The target was a bacterial quercetin 2,3-dioxygenase, represented by this sequence: MKKKENDIRPIILEAGEGRTYRCGNMTAIFKADEQETDEKYSVSEWWLEPNSMGPGAHQHQDNDEVFYVLEGCCSFLIGDQWTEADKGTFLRIPAKTMHDFANRTDQKTGILNFYIPGGFERNMPAIVKWFKDNPNS

The starting design was a 73-residue minibinder: SFVYRLKRQAEFFYIEMVGSGGDERVTPELAEEVKAAYEAVDAVPMDDEAGMRKAFARYSEVLNRVEEMIDAQ

Structure prediction before any mutation:
């Protein structure tokens, strides 16, 4: 196993700073990638325009996800049930649990995400390319 | 649209499972089956809802087998 030892440092970012990926009506801003956390987690914000979908129902084999609602009201699918989560709501979704999120309001929604263990950011270039190749979501 | 939504969902699953790095716990044969099922979803015309239901159901079935293979480890 190979690690980049020089990336293990404190991280301080101003509001809105991070690696930004535009995914149709979603914008992801990565605050910490796995190589910066000794592969322990990845941290991102996800911002959804009004009345927009998330990734669709899915699950992760090995990763827990933590969400915290930063702004607005975000709809979350957990298992087979949708729930509405206001600003300040904390959610933890264990590995192998079906989940999704969406913005079903007329206001912008923001959520903070921890992906545990890390590494979701490895997927972002391909996701961005897909949205460029498939406009009009 | 229904077809567009399922294509984007399939892309998210595919990238996580095999597209960006694969999973060593999955045999090359099953990984190829996932790829083929994903490509079938991606190829459905935007006005073919029945075709999408069929392709996505097959894709979901293949992904369940991936989960079963990983869980058997």
């Amino acid at each position: 196993m190979k690690k980049k030892e020089n990336d293990i440092r404190p991280i301080i970012l101003e509001a809105g700073e991070g690696r930004t990926y535009r995914c149709g009506n979603m914008t992801a801003i990565f605050k910490a990638d796995e190589q910066e956390t000794d592969e322990k987690y990845s941290v991102s914000e996800w911002w959804l325009e009004p009345n927009s979908m998330g990734p669709g129902a899915h699950q992760h084999q090995d990763n827990d996800e933590v969400f915290y609602v930063l702004e607005g009201c975000c709809s979350f699918l957990i298992g087979d049930q949708w729930t509405e989560a206001d600003k300040g709501t904390f959610l933890r979704i264990p590995a192998k649990t079906m989940h999704d999120f969406a913005n079903r309001t007329d206001q912008k929604t923001g959520i903070l995400n921890f992906y545990i263990p890390g590494g979701f950011e490895r997927n972002m270039p391909a996701i961005v390319k897909w949205f460029k190749d498939n406009p009009n979501s | 649209s229904f077809v567009y939504r399922l294509k984007r969902q399939a892309e998210f699953f595919y990238i996580e499972m095999v597209g960006s790095g694969g999973d060593e716990r999955v045999t090359p044969e099953l990984a190829e089956e996932v790829k083929a099922a994903y490509e079938a979803v991606d190829a459905v015309p935007m006005d073919d809802e029945a075709g999408m239901r069929k392709a996505f159901a097959r894709y979901s079935e293949v992904l369940n087998r991936v989960e079963e293979m990983i869980d058997a480890q």

The site combined a helical, largely hydrophobic surface of the target (A126, I127, W130, F131) with neighboring M26 and M53 and the loops G54 to D62 and N134 to N136. Helix 1 of the binder made most of the contacts, while binder R25, in a loop, and helix 3 met a polar edge around target Q59, Q61, D62 and K96. All structures and effects described here came from computation, and none was checked by experiment.

Each mutant was built from the best design so far, called the parent, and compared with it.

## Mutant 1

I15V/E67H/D71N made predicted binding much weaker. In the parent, I15 on helix 1 lay against target N123, A126 and I127. On helix 3, E67 hydrogen-bonded to target Q59 and D71 formed a salt bridge with target K96. The mutant could not be placed reliably. Losing a methyl group or either negative charge may have contributed.

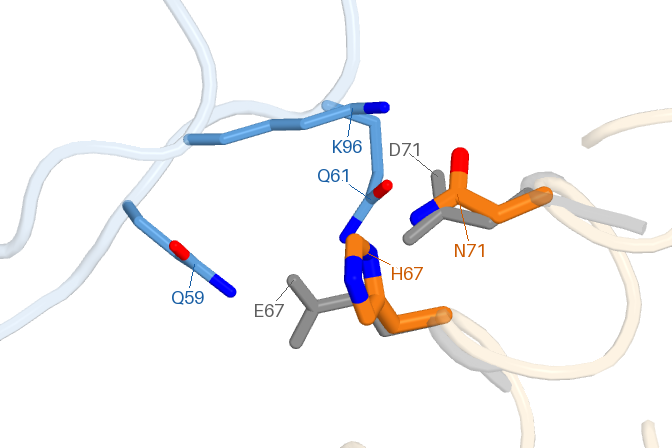
E67H and D71N overlaid on the parent's pose near target Q59, Q61 and K96, with old side chains gray, new ones orange and target residues blue. Each close-up shows one of several predicted models, with close polar atoms joined by dashes; a bond that most other predictions lack is treated as absent in the text.

## Mutant 2

Predicted affinity decreased with K7M/Q9V/E11N, all on helix 1. M7 rested on target W130, which lysine had only grazed, and N11 kept contact with that ring. V9 still touched target G56 but lost glutamine's packing and backbone hydrogen bond at target A57. Valine's side chain cannot form hydrogen bonds, making it a plausible, though unisolated, cause.

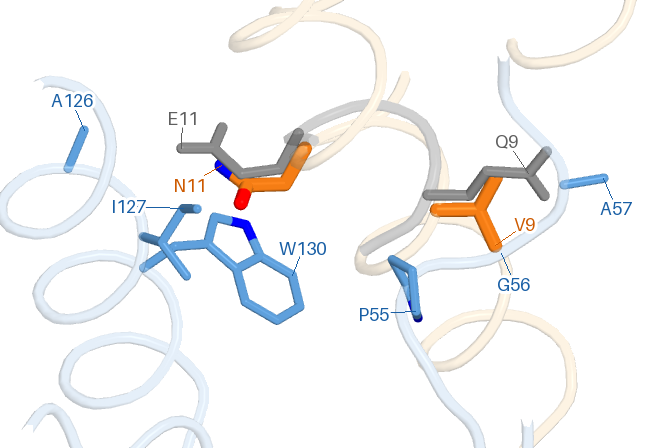
Q9V and E11N with target G56, A57 and W130.

## Mutant 3

With K7H/R8Q/E67K, predicted affinity decreased sharply. The parent's R8 had hydrogen-bonded to the backbone of target M53 and G54 and leaned on W130 and F131. Binder K7 had only brushed target W130, while E67K reversed a charge beside target Q59. No dependable arrangement emerged for the mutant, and the loss could not be traced to one edit.

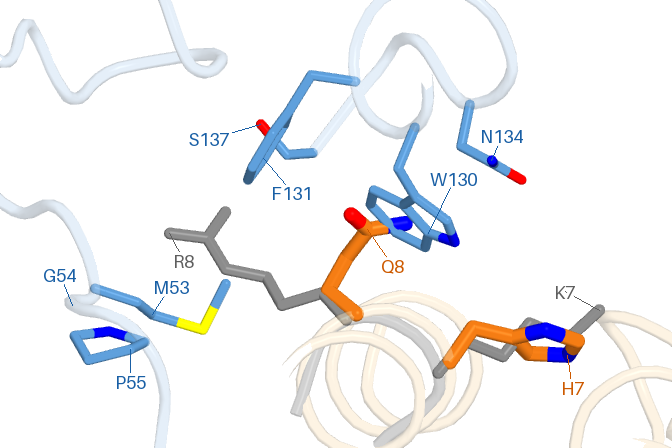
R8Q and K7H overlaid on the parent's pose near target M53, G54, W130 and F131.

## Mutant 4

R8Q/G22L gave stronger predicted binding and became the parent. Q8 kept the hydrogen bond to the target G54 backbone and the packing on W130 and F131, so these did not require a positive charge. Loop residue 22 made no lasting target contact before or after, but binder D23 no longer sat close to the like-charged target D62. Relief of that repulsion may have helped, although neither edit was tested alone.

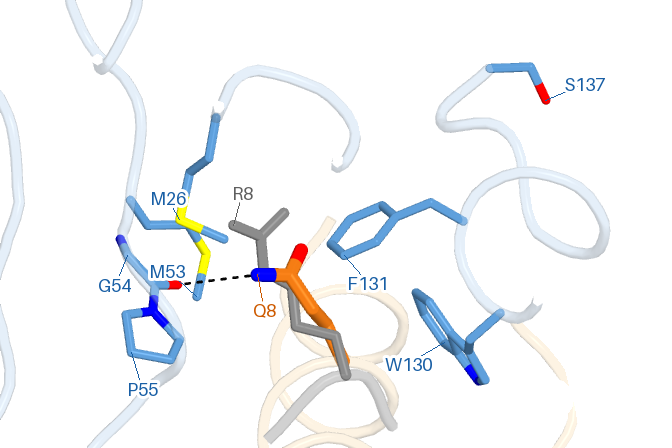
R8Q with target M53, G54, W130 and F131.

## Mutant 5

Predicted binding was far weaker for R5K/F13D/D42F. Binder K5 retained contact with target M53, and position 42 on helix 2 remained marginal. The clearest change was on helix 1, where F13 had packed against target H58 and D13 scarcely reached it. Exchanging a broad ring for a short, charged group probably left this loop poorly covered.

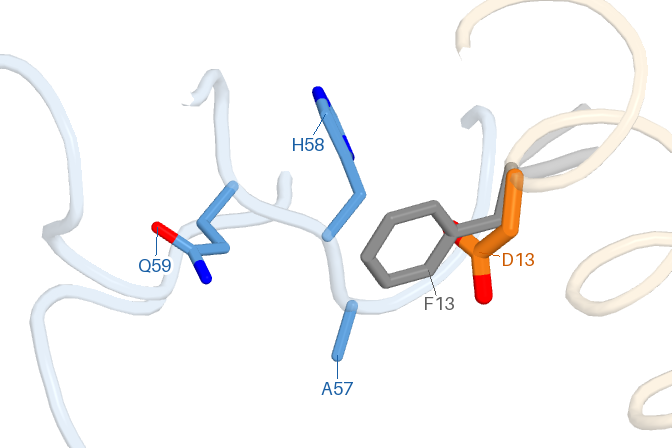
F13D with target A57, H58 and Q59.

## Mutant 6

F12L greatly decreased predicted affinity. In the middle of helix 1, the parent's F12 had nestled against target P55 and I127, spanning the loop and the helical surface. The mutant had no reliable placement. Because leucine is also hydrophobic, the result suggested that the ring's size and flat shape mattered.

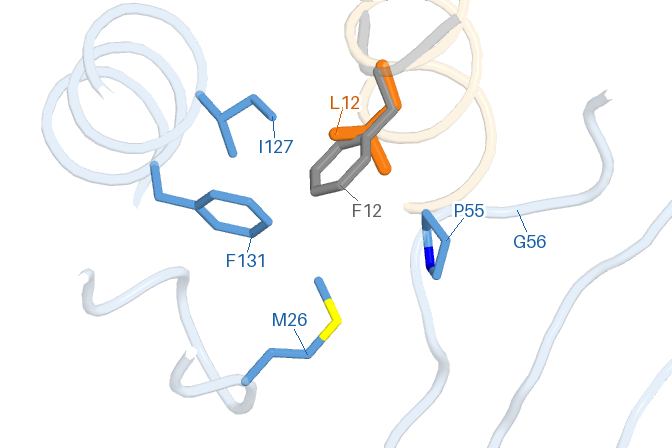
F12L overlaid on the parent's pose among target M26, P55, I127 and F131.

## Mutant 7

E16I/L22G/D71N led to much weaker predicted binding. The parent's E16, on helix 1, had hydrogen-bonded to target H60 and Y115 and touched F120. Isoleucine cannot make those bonds, glycine restored a flexible loop residue, and asparagine removed the charge paired with target K96. The mutant's position was uncertain, and these possible costs could not be separated.

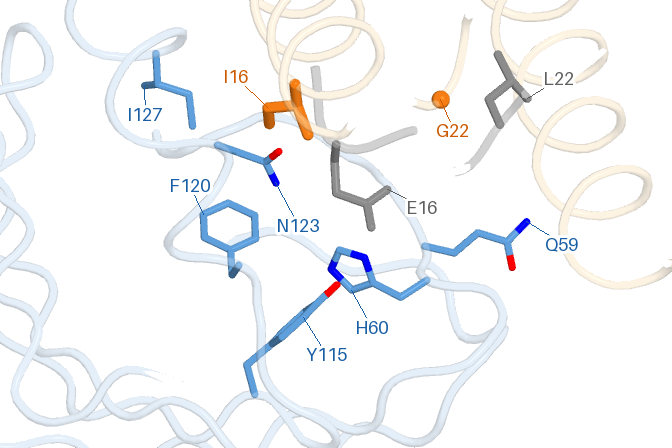
E16I and L22G with target H60, Y115, F120 and N123.

## Mutant 8

For Y4R/Q9E/E11D, predicted affinity decreased. Near the start of helix 1, R4 kept contact with target W130 and hydrogen-bonded to the N134 and N136 backbone, but lost tyrosine's packing on P135. Binder E9 lost the bond to the target A57 backbone, while D11 gained one to target W130. Other hydrogen bonds appeared, yet binder Q8, F13 and I15 each lost packing. The added polar contacts apparently did not make up for a looser fit.

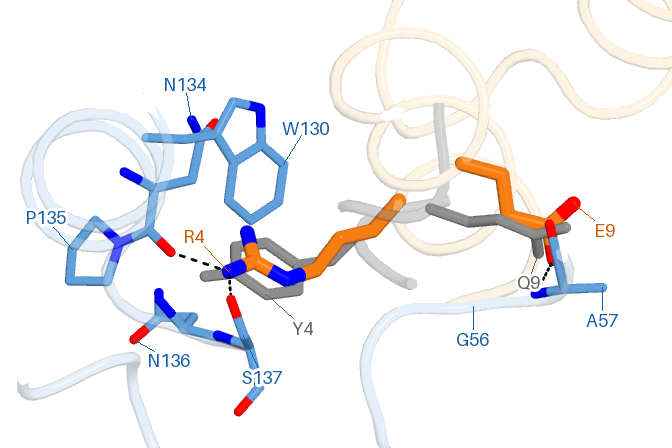
Y4R and Q9E with target G56, A57, W130 and N134 to S137.

## Mutant 9

Y4V left predicted binding far weaker. The binder's tyrosine had stretched across target W130, N134, P135 and N136 and hydrogen-bonded to the N134 backbone. Valine touched only target S137. A short, branched side chain seemed unable to replace either the ring's surface or its polar tip.

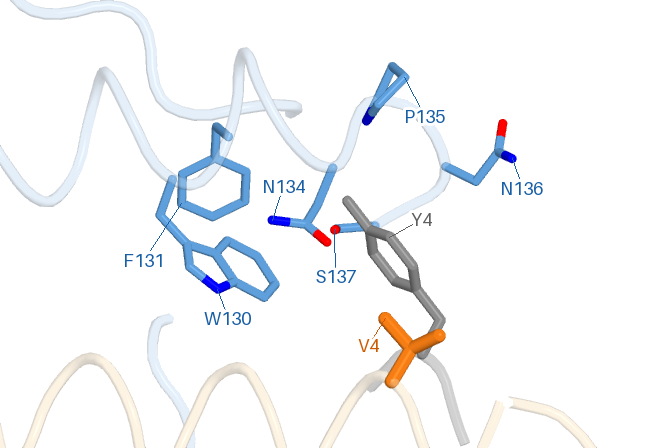
Y4V with target W130, F131 and N134 to S137.

## Mutant 10

A large decrease in predicted affinity followed Y4R/R25Q. Binder R4 again formed hydrogen bonds with target N134 and N136 but missed P135. In the binder's loop, Q25 gave up the salt bridge to target D62 and found no stable partner. Both losses were plausible costs, and their shares remained unknown.

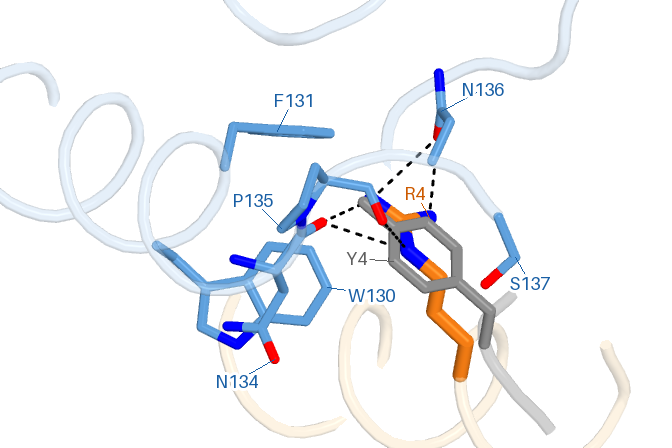
Y4R with target W130, N134, P135 and N136.

## Mutant 11

With E16Q, predicted binding became much weaker. Glutamine is nearly the same size as glutamate, but it is neutral and replaces an acceptor oxygen with a donor group. That may have upset the hydrogen bonds to target H60 and Y115 in this parent. The mutant was too uncertainly placed to confirm this.

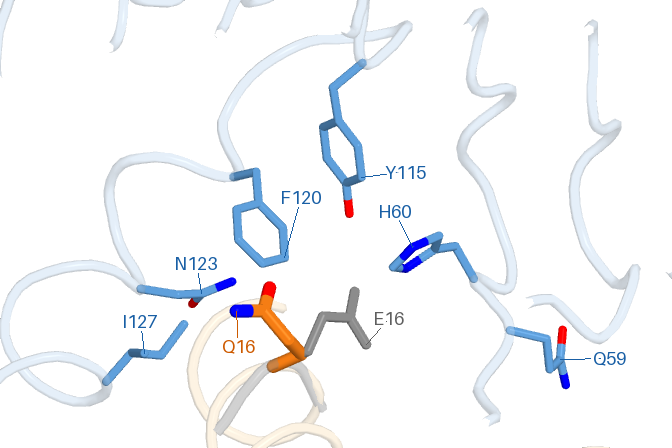
E16Q overlaid on the parent's pose near target H60, Y115 and F120.

## Mutant 12

Predicted affinity increased with E67Y, which was carried forward. In this parent, E67 on helix 3 had only skimmed target Q59 and Q61, whereas tyrosine settled against Q59. Binder F13 gained packing on target G56 and A57, and binder L22 reached target Q61. The extra contact seemed to outweigh the loss of hydrogen bonds from binder Q8 and Q9 to the target backbone.

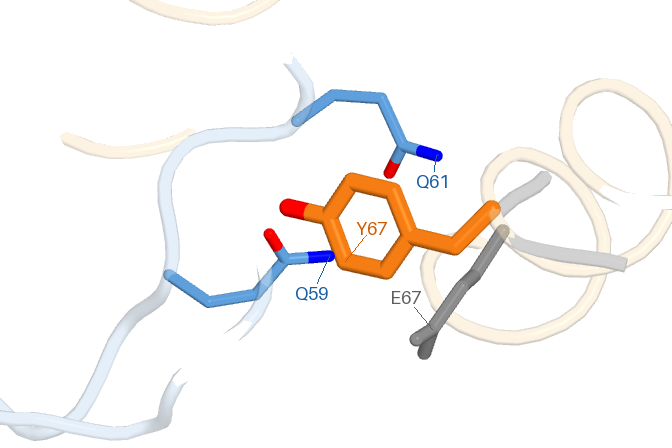
E67Y with target Q59 and Q61.

## Mutant 13

E11A made predicted binding stronger and joined the parent. Both side chains lay against target W130, so the contacts alone explained little. Alanine favors helices and can meet an indole ring without bringing a charge alongside it, and either property could have helped. Elsewhere, binder Y67 took over from I70 in touching target Q61.

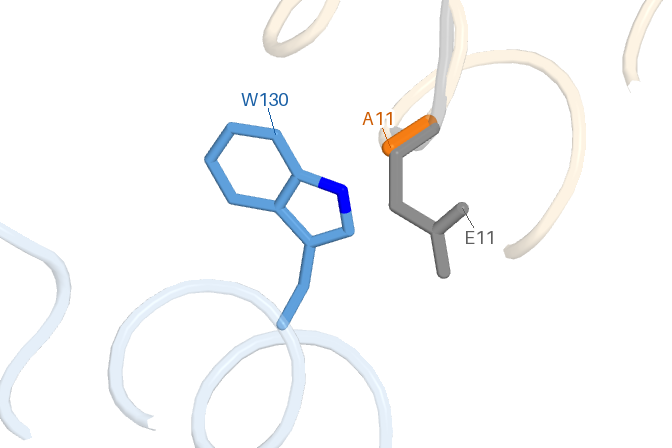
E11A with target W130.

## Mutant 14

I15E decreased predicted affinity. The binder's glutamate still touched target A126 and I127 but lost isoleucine's contact with N123. Binder Q8 and Q9 regained their hydrogen bonds to the target backbone, without rescuing the mutant. A carboxylate probably paid a price for shedding water against this nonpolar patch.

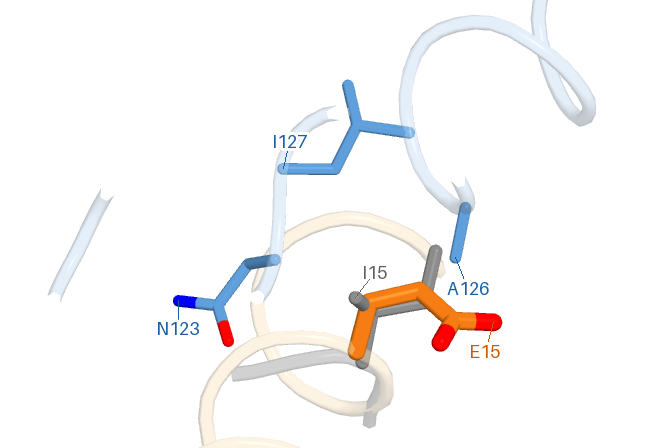
I15E with target N123, A126 and I127.

## Mutant 15

Predicted binding was stronger with F13Q/E16D/D42Q, and all three edits were kept. Binder Q13 stayed against target H58 and added a hydrogen bond to the A57 backbone. Binder D16 bonded to target N123 as well as H60, and Q42 reached from helix 2 to bond with target W130. Each edit offered a new polar partnership, so none could take sole credit. Glutamine's length may explain why it reached a loop that aspartate at position 13 had hardly met.

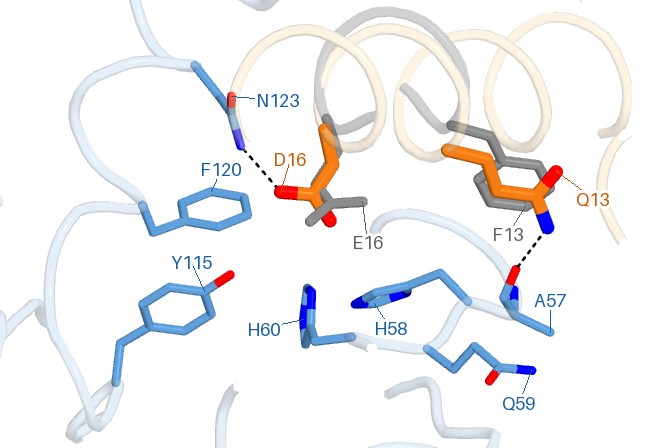
E16D and F13Q with target A57, H58, H60 and N123.

## Mutant 16

D16I left predicted affinity about the same, and the parent was retained. Isoleucine exchanged the hydrogen bonds to target H60 and N123 for packing on H58, H60 and F120. Contact with these rings apparently compensated. An acid was therefore not essential at binder position 16 in this background, despite the result of E16Q in an earlier one.

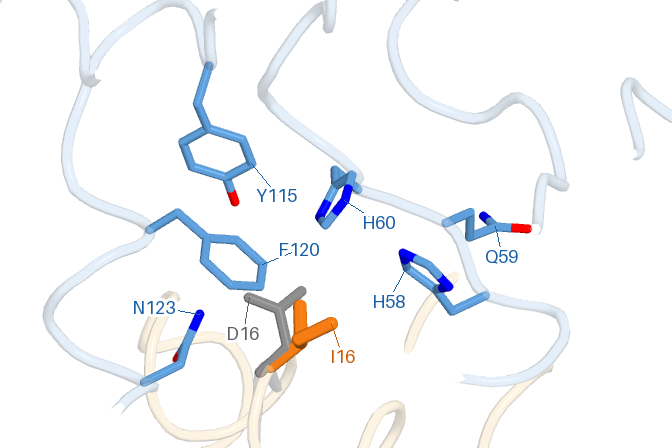
D16I with target H58, H60, F120 and N123.

## Mutant 17

Predicted binding was essentially unchanged by Y4W/D16K, which was not kept. Binder W4 preserved much of tyrosine's role, covering target W130, P135 and N136 and bonding to the N134 backbone, and it also reached F131. Binder K16 lost aspartate's bonds but lay along target H60 and F120 and bonded to the Q59 backbone. Both edits may have been tolerated, or their effects may have cancelled.

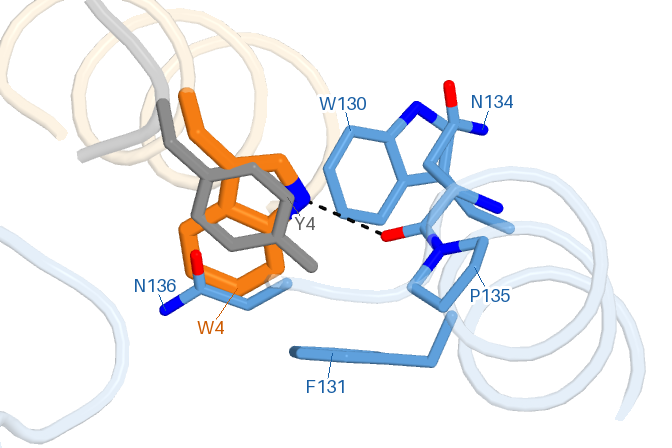
Y4W with target W130, F131, N134, P135 and N136.

## What the target wanted

The best design overall was mutant 15, which carried R8Q/E11A/F13Q/E16D/G22L/D42Q/E67Y and had much stronger predicted binding than the start.

Its sequence was: SFVYRLKQQAAFQYIDMVGSGLDERVTPELAEEVKAAYEAVQAVPMDDEAGMRKAFARYSEVLNRVYEMIDAQ

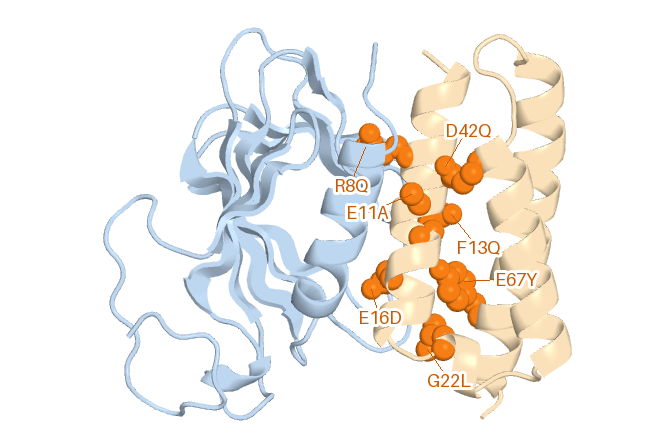
The whole final complex, with the target pale blue, the binder pale orange and side chains that differ from the start as orange spheres.

The predictions favored an interface carried by binder helix 1. They preferred a large aromatic hydrogen-bond donor at position 4, against target W130 and N134 to N136, and phenylalanine at 12, between target P55 and I127. Alanine at 11 suited target W130, and isoleucine at 15 suited target A126 and I127.

Along the target's G54 to H58 loop, the favored design used glutamines at binder positions 8, 9 and 13 to bond with the backbone. Binder position 16 accepted an acid bonding to target H60 or, in the last parent, a side chain packing on H60 and F120. Around the edges, the predictions favored tyrosine at 67 against target Q59. Binder L22 and Q42 and the salt bridges from R25 and D71 were also retained, though their individual worth was never isolated.

The clearest things to avoid were smaller aliphatic side chains at binder positions 4 and 12, a negative charge at 15, and glutamine in place of glutamate at 16. Overall, the predictions favored adding hydrogen bonds while keeping the central hydrophobic packing intact.